# Stepwise replacements in a minibinder against a Pseudomonas NTF2 fold immunity protein

Target, an NTF2 fold immunity protein from Pseudomonas: MKTETSKQVLIDFLTRMHHWEDAFYHKQEELDENGEDDSETVKEYKKQLEAIFEEFTINDSKNSERIIDMGCTFPTTYNPNDKIIPVEINDNEAVYLVEQSTGFKSTFRFTLTKSKETWFILKKERLTHNTTWARSTI

Starting minibinder: QIINKKLTKRQRLKLLAKRLIEIAKEIIEALKKQGIDAENELEQLEDTDVNSSEYLEAIDEYFSQYADLDDELSELIKKFKKELKEFKKERRQ

Folding the sequences together gives this model.
């Protein structure tokens, strides 16, 4: 596999998270409907989420919140078909807007950084009603 | 609360989620008096023990834009923020 672009890395992340969110949400709904305990499912999905974050994000405690406080929304937070708008792309940094098509229809800002020829998500932000950017849980 | 002594984590989260939903419904009714419809925003909140932290942060921000509309909304949104903090604290452990 040749070096992926920063945009393709972002699309791949959104895709992987979309499927993880959809699967985890529906599995938990199934367990609730059947009155079943979710502890084994949570352990299983936590390992999957850790693998996604290791592959796609910078190892930073600020990026680990989703793993500690796991939860999923339906419709999912991420949809790979959401509009992606490049803001700034250079050799070592790439910034994209992602316009959420469902839910609150938030505008996310993803900053990616290049480390050893591989792009990683450095941080995610959400546009507030005051037109400022606030750090958002990935 | 005395009842928390015997409850599982999941049962405690459901009680906290119920409080959040009740406050959110009061906020939505107050918004309706101001001509603002937010029923869709509440819909996903009903699964709060599952909902992502991003979603919970977004609904809190969404409500916060209306805090200055009147005193009732200001107080309800402050109450919502307080209960959301308790819910997230419980969900973490």
């Amino acid at each position: 596999m040749k070096t992926e672009t920063s945009k393709q890395v972002l699309i791949d992340f959104l895709t992987r998270m979309h499927h993880w969110e959809d699967a985890f949400y529906h599995k938990q709904e199934e367990l609730d409907e059947n009155g079943e305990d979710d502890s084994e499912t949570v352990k299983e999905y936590k390992k999957q989420l850790e693998a996604i974050f290791e592959e796609f994000t910078i190892n930073d405690s600020k990026n680990s919140e989703r793993i500690i406080d796991m939860g999923c929304t339906f419709p999912t937070t991420y949809n790979p078909n959401d509009k992606i708008i490049p803001v700034e792309i250079n050799d070592n940094e790439a910034v994209y807007l992602v316009e959420q098509s469902t839910g609150f229809k938030s505008t996310f800002r993803f900053t990616l950084t290049k480390s050893k020829e591989t792009w990683f998500i450095l941080k995610k932000e959400r546009l507030t009603h005051n037109t400022t950017w606030a750090r958002s849980t990935i | 609360q005395i009842i928390n002594k015997k409850l599982t984590k999941r049962q405690r989260l459901k009680l906290l989620a119920k409080r959040l939903i009740e406050i959110a419904k009061e906020i939505i009714e107050a918004l309706k008096k101001q001509g603002i419809d937010a029923e869709n925003e509440l819909e996903q909140l009903e699964d709060t023990d599952v909902n992502s932290s991003e979603y919970l942060e977004a609904i809190d921000e969404y409500f916060s834009q209306y805090a200055d509309l009147d005193d009732e909304l200001s107080e309800l949104i402050k109450k919502f923020k307080k209960e959301l903090k308790e819910f997230k604290k419980e969900r973490r452990q």

Binding was never measured, and every structure and effect described here is a computational prediction.

## Step 1: V50S

Replacing Val50 in a binder loop with serine gave a predicted gain over the starting design. Valine had rested against the target's Tyr25 and made a backbone hydrogen bond with Cys72. Serine hydrogen-bonded to the Cys72 backbone and to Thr73, against which it also packed. A small hydroxyl probably suited this polar stretch of target loop better than a branched hydrocarbon. The variant became the reference, the design on which further replacements were made and judged.

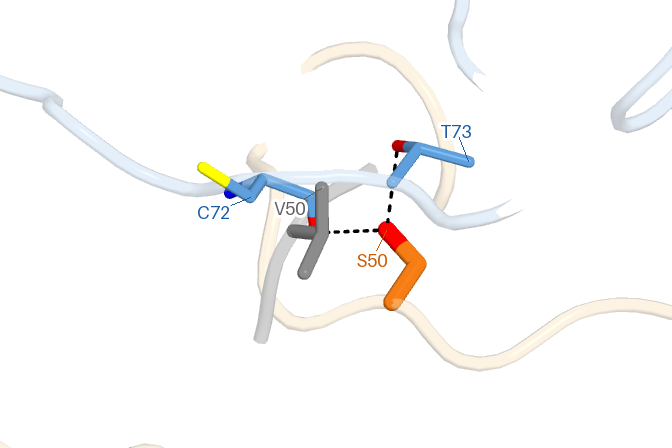
V50S beside target Cys72 and Thr73, with the old binder laid onto the new pose, the old side chain gray, the new one orange and target residues blue. Only one of the repeated predictions is pictured each time, with dashes for its possible hydrogen bonds; some don't hold up in repeat predictions, and the text doesn't count them.

## Step 2: S52M

Methionine at binder position 52, in the same loop, brought a predicted loss. It kept serine's packing on target Gly71 and Cys72 and reached Arg66 as well. However, the neighbouring Ser50 lost its hydrogen bond to the Cys72 backbone, and Ser53 lost its backbone bond to target Asp69. The longer side chain may have unsettled a closely fitted loop.

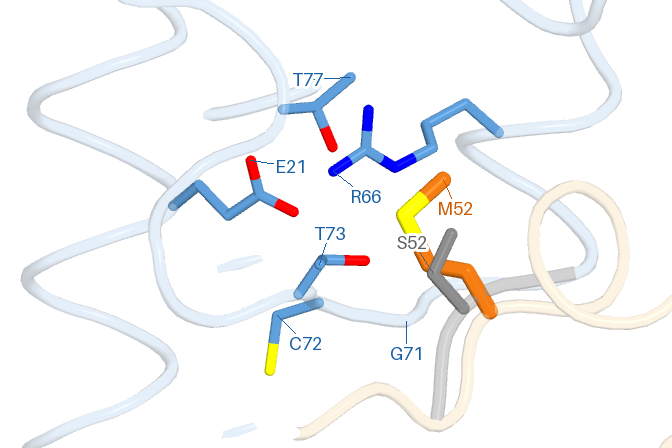
S52M near target Arg66, Gly71, Cys72 and Thr73.

## Step 3: S52D+E61P

This pair caused a large predicted loss. Asp52 gave up serine's packing and only grazed target Thr73. In binder helix 3, Glu61 had packed on target Thr128 and hydrogen-bonded to the His129 backbone, whereas proline held no lasting contact, and the binder shifted on the target. Proline tends to disrupt helices, but either replacement could have been responsible.

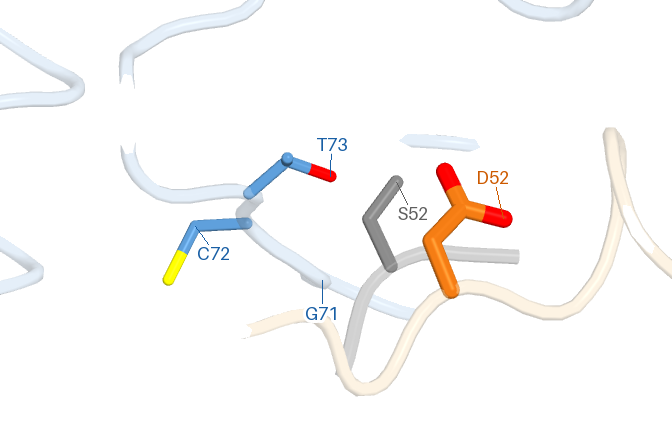
S52D with target Gly71, Cys72 and Thr73.

## Step 4: R10V+E61D

A predicted loss followed from combining R10V and E61D. Arg10, in binder helix 1, had formed salt bridges with target Asp32 and Asp38, while the short, uncharged valine scarcely reached the target. Asp61 retained glutamate's contacts and added hydrogen bonds with target His129. The missing positive charge therefore seemed the likelier cause, although the replacements were not separated.

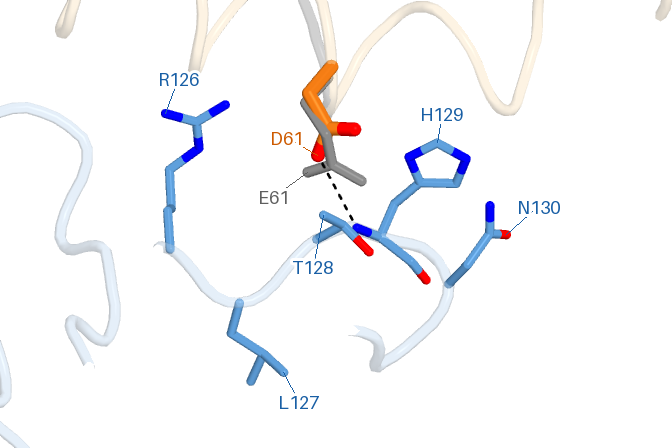
E61D beside target Thr128 and His129.

## Step 5: E54M+E57K

Together, these replacements in binder helix 3 produced a large predicted loss. Glu54 had packed on target Phe108 and formed a salt bridge with Arg126, which Glu57 only brushed. The variant could not be placed reliably on the target, so its contacts were unknown. Removing acids and adding a lysine near an arginine may have turned attraction into repulsion.

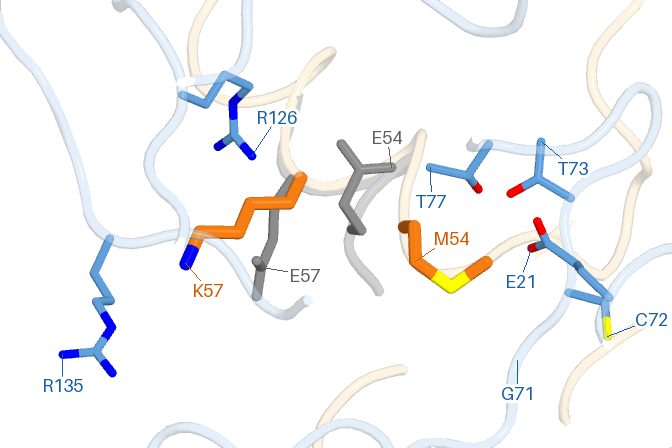
E54M+E57K laid onto the earlier design's pose, near target Thr77, Arg126 and Arg135.

## Step 6: I59L+E61D

With I59L and E61D, both in binder helix 3, the prediction was essentially unchanged. Leucine packed on target Phe104 as isoleucine had, and Asp61 again bonded extensively with target His129. Elsewhere, binder Thr8 gained a hydrogen bond to Asp38, while Glu54 lost its salt bridge with Arg126. The apparent tolerance of Asp61 supported the suspicion that R10V had caused the loss in step 4. The reference was kept.

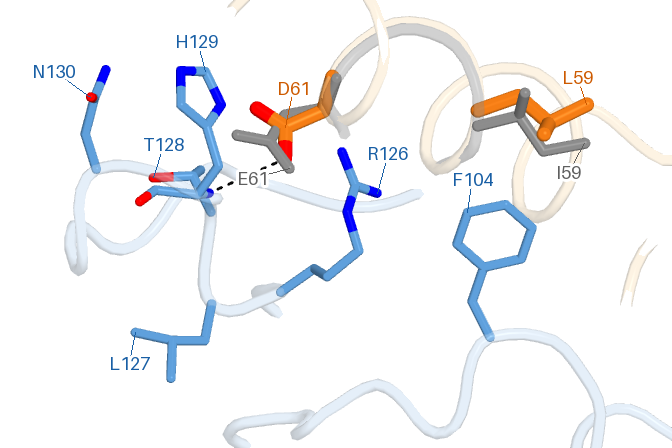
I59L+E61D with target Phe104, Thr128 and His129.

## Step 7: A58L+E61S

The outcome for A58L with E61S was a large predicted loss. In binder helix 3, Leu58 lay against target Phe104 and Arg126, the partners alanine already had. Ser61 lost glutamate's hold on target Thr128 and His129 and made only glancing contact with Arg126. Crowding at 58, the loss of the acid at 61, or both could have contributed.

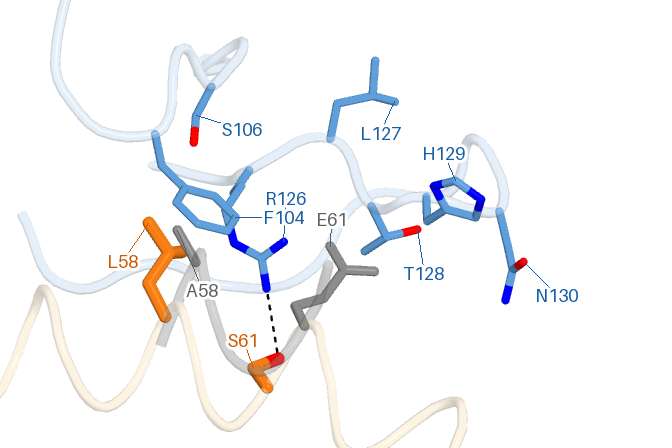
A58L+E61S among target Phe104, Arg126, Thr128 and His129.

## Step 8: E54D

Shortening binder Glu54 to aspartate led to a large predicted loss. Aspartate kept the contacts with target Phe108 and Arg126, and added packing on Thr77 and a salt bridge with Lys124. Its own contacts thus did not explain the result. Further away, binder Ser50 lost its bond to the Cys72 backbone and Gln44 left Phe104, so the shorter acid may have engaged its partners at the expense of the wider fit.

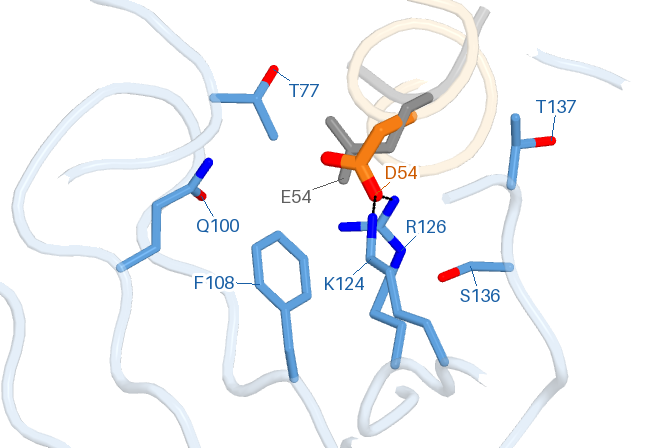
E54D with target Thr77, Phe108, Lys124 and Arg126.

## Step 9: S50D

Aspartate in place of binder Ser50 resulted in a large predicted loss. Serine's hydrogen bonds to target Cys72 and Thr73 gave way to faint contact with Gln28, Gly71 and Cys72, and the adjacent binder Asp49 came away from Tyr25. A hydroxyl can donate a hydrogen bond to a backbone carbonyl, whereas a carboxylate cannot. That may be why serine outperformed both aspartate and valine.

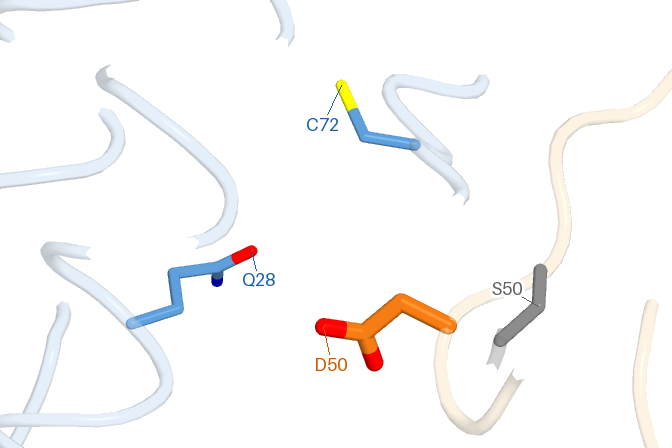
S50D near target Gln28 and Cys72, with the old binder laid onto the new pose.

## Step 10: R10E+K14E

Reversing these charges in binder helix 1 gave a large predicted loss. Arg10 had paired with target Asp32 and Asp38, and Lys14 with Glu29 and Asp32. With glutamates in their place, no dependable binding arrangement emerged. Repulsion from this acidic patch was the likely reason, though the share of each replacement was unknown.

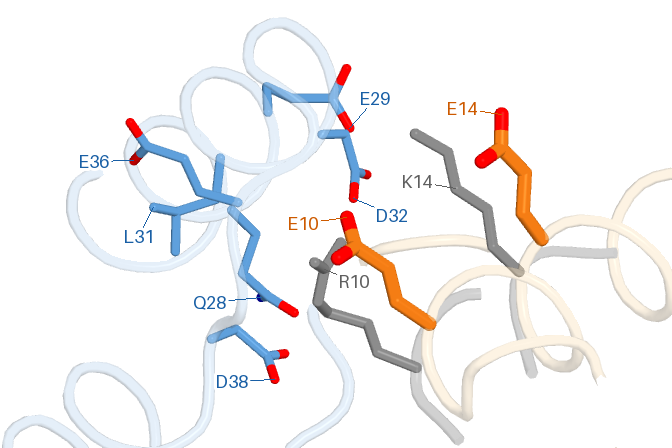
R10E+K14E laid onto the earlier design's pose, facing target Glu29, Asp32 and Asp38.

## Step 11: T48L+R92L

Leucines at binder positions 48 and 92 came with a large predicted loss. The loop residue Thr48 had lightly touched target Thr73, Phe74, Pro75 and Gly103, but leucine found no stable partner. In helix 4, Leu92 traded arginine's salt bridge with target Glu65 for packing on Ile68 and Asp69. The binder moved, and its Lys14 lost the salt bridge with Glu29. This step alone could not apportion the loss.

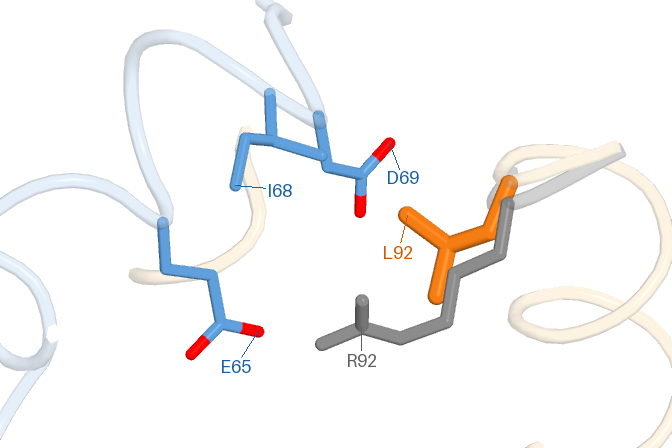
R92L beside target Glu65, Ile68 and Asp69.

## Step 12: D49M

A large predicted loss accompanied methionine at binder loop position 49. Despite lying near the like-charged target Glu29, Asp49 had packed against and hydrogen-bonded to Tyr25, and made a backbone bond with Phe74. Methionine held none of these contacts, and binder Ser50 lost its bonds to Cys72 and Thr73. Aspartate's role in seating the loop apparently outweighed any repulsion.

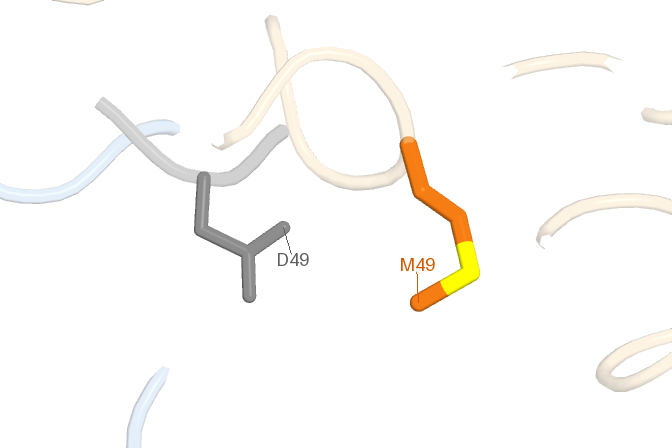
D49M, with the old binder laid onto the new pose and no target residue close enough to be drawn.

## Step 13: S52N

Changing binder Ser52 to asparagine produced a large predicted loss. Asparagine formed a hydrogen bond to target Thr77 but gave up the packing on Gly71 and Cys72. As in step 2, binder Ser53 lost its backbone bond to Asp69. Every residue tried at 52 was larger than serine, suggesting a need for a small one, although size did not explain why asparagine fared worse than methionine.

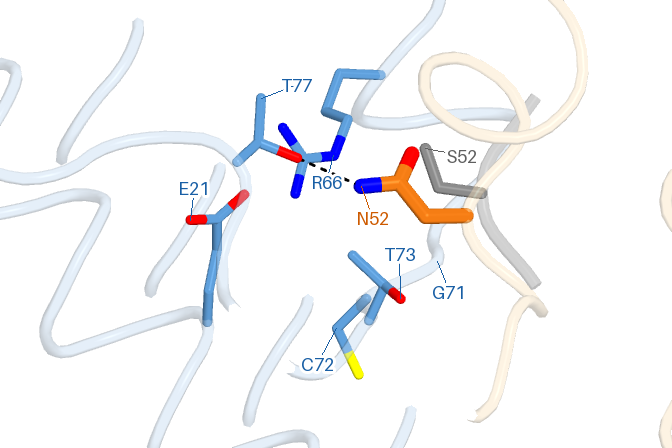
S52N near target Gly71, Cys72 and Thr77.

## Step 14: R92S

Serine at binder position 92 made no appreciable predicted difference. Arginine's salt bridge with target Glu65 disappeared, leaving only a slight touch on Ile68. That bridge, at the binder's tail, therefore seemed dispensable. The loss in step 11 more probably came from T48L or from leucine itself at 92. The reference stayed as it was.

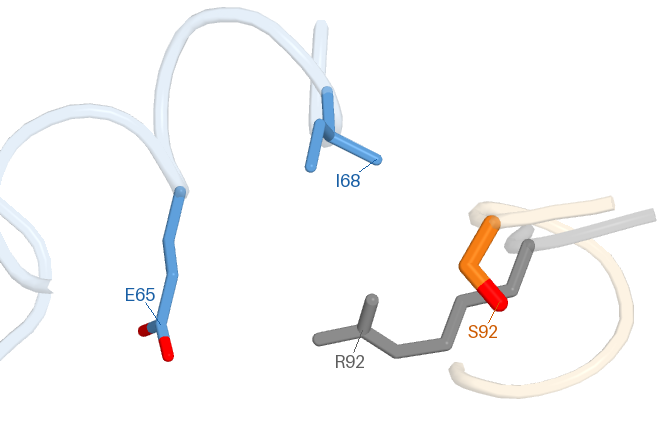
R92S with target Glu65 and Ile68.

## Step 15: Q44E+I59K

Pairing Q44E with I59K gave a predicted loss. In binder helix 2, Gln44 had packed on target Phe104 and Lys105, while glutamate lay on Gly103 and Phe104. Lys59 still touched Phe104, as isoleucine had, but binder Tyr55 lost its packing on Gly103 and Phe104. Charged groups may have been poor neighbours for the aromatic ring, though neither replacement was tested alone.

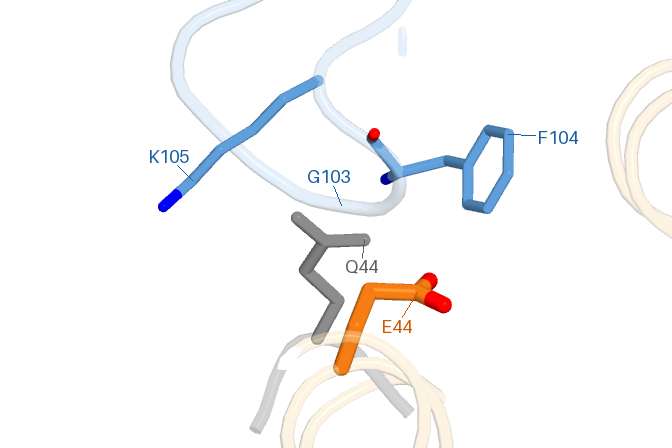
Q44E beside target Gly103, Phe104 and Lys105.

## Step 16: D49W

Tryptophan at binder position 49 led to a large predicted loss. Like methionine, it kept no consistent contact with the target, forfeiting aspartate's bonds to Tyr25 and Phe74. Binder Ser50 also let go of Thr73, although its backbone now bonded to Cys72. Both results suggested that hydrophobic bulk could not stand in for a short hydrogen-bonding side chain here.

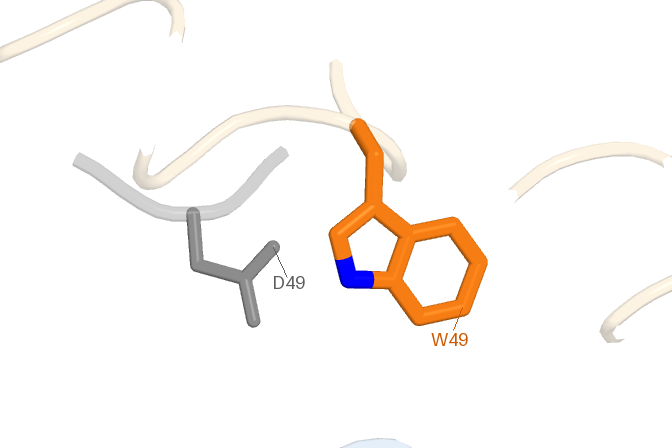
D49W, with the old binder laid onto the new pose and no target residue near enough to be shown.

## Step 17: E57D+R91Y

The combination of E57D and R91Y yielded a predicted gain. Where binder Glu57 had only brushed target Arg126, Asp57 hydrogen-bonded to it through its backbone, although Glu54 lost its salt bridge there. In helix 4, Tyr91 exchanged arginine's salt bridge with target Asp69 for a hydrogen bond to Glu65 and packing across Glu65, Ile68 and Asp69. A ring tipped with a hydroxyl plausibly suited this partly hydrophobic, partly acidic surface. Neither replacement could be credited alone, and both entered the reference.

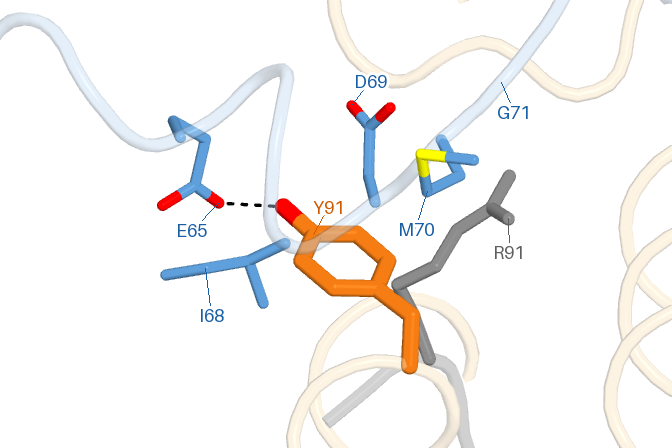
R91Y against target Glu65, Ile68 and Asp69.

## The resulting design

The best design overall carried V50S+E57D+R91Y. It showed a large predicted gain over the start, with a confidently modelled interface.

Final minibinder: QIINKKLTKRQRLKLLAKRLIEIAKEIIEALKKQGIDAENELEQLEDTDSNSSEYLDAIDEYFSQYADLDDELSELIKKFKKELKEFKKEYRQ

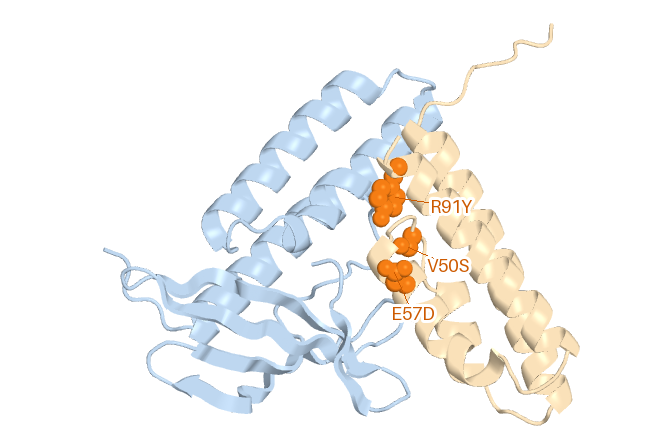
The whole final complex, with the target pale blue, the binder pale orange and the side chains that differ from the start as orange spheres.

## What the predictions favored

The clearest predicted preferences lay in the binder loop that met target Tyr25 and Gly71 to Phe74. Short polar side chains fitted best: aspartate at 49, a serine hydroxyl at 50 and a small serine at 52. Hydrophobic bulk at 49, an acid or valine at 50, and larger residues at 52 were disfavored.

Across the interface, the predictions favored matching the target's local charge. Binder Arg10 and Lys14 complemented the acidic patch of Glu29, Asp32 and Asp38. Near target Lys124 and Arg126, glutamate was preferred to aspartate at binder position 54, and the best design kept an acid at 57. Either acid served at 61, beside target His129, whereas variants with proline or serine there did poorly. Apart from E54D, this evidence came from paired replacements.

Around target Phe104, the models favored uncharged residues at binder positions 44 and 59, with isoleucine or leucine acceptable at 59, and tentatively a small alanine at 58. Binder Tyr55 and Tyr62 also packed there but were never varied. At the binder's tail, tyrosine at 91 was favored in company with Asp57, while position 92 did not need its charge. Throughout, extra contacts at one position were of little predicted value when they came at the cost of the loop's hydrogen bonds.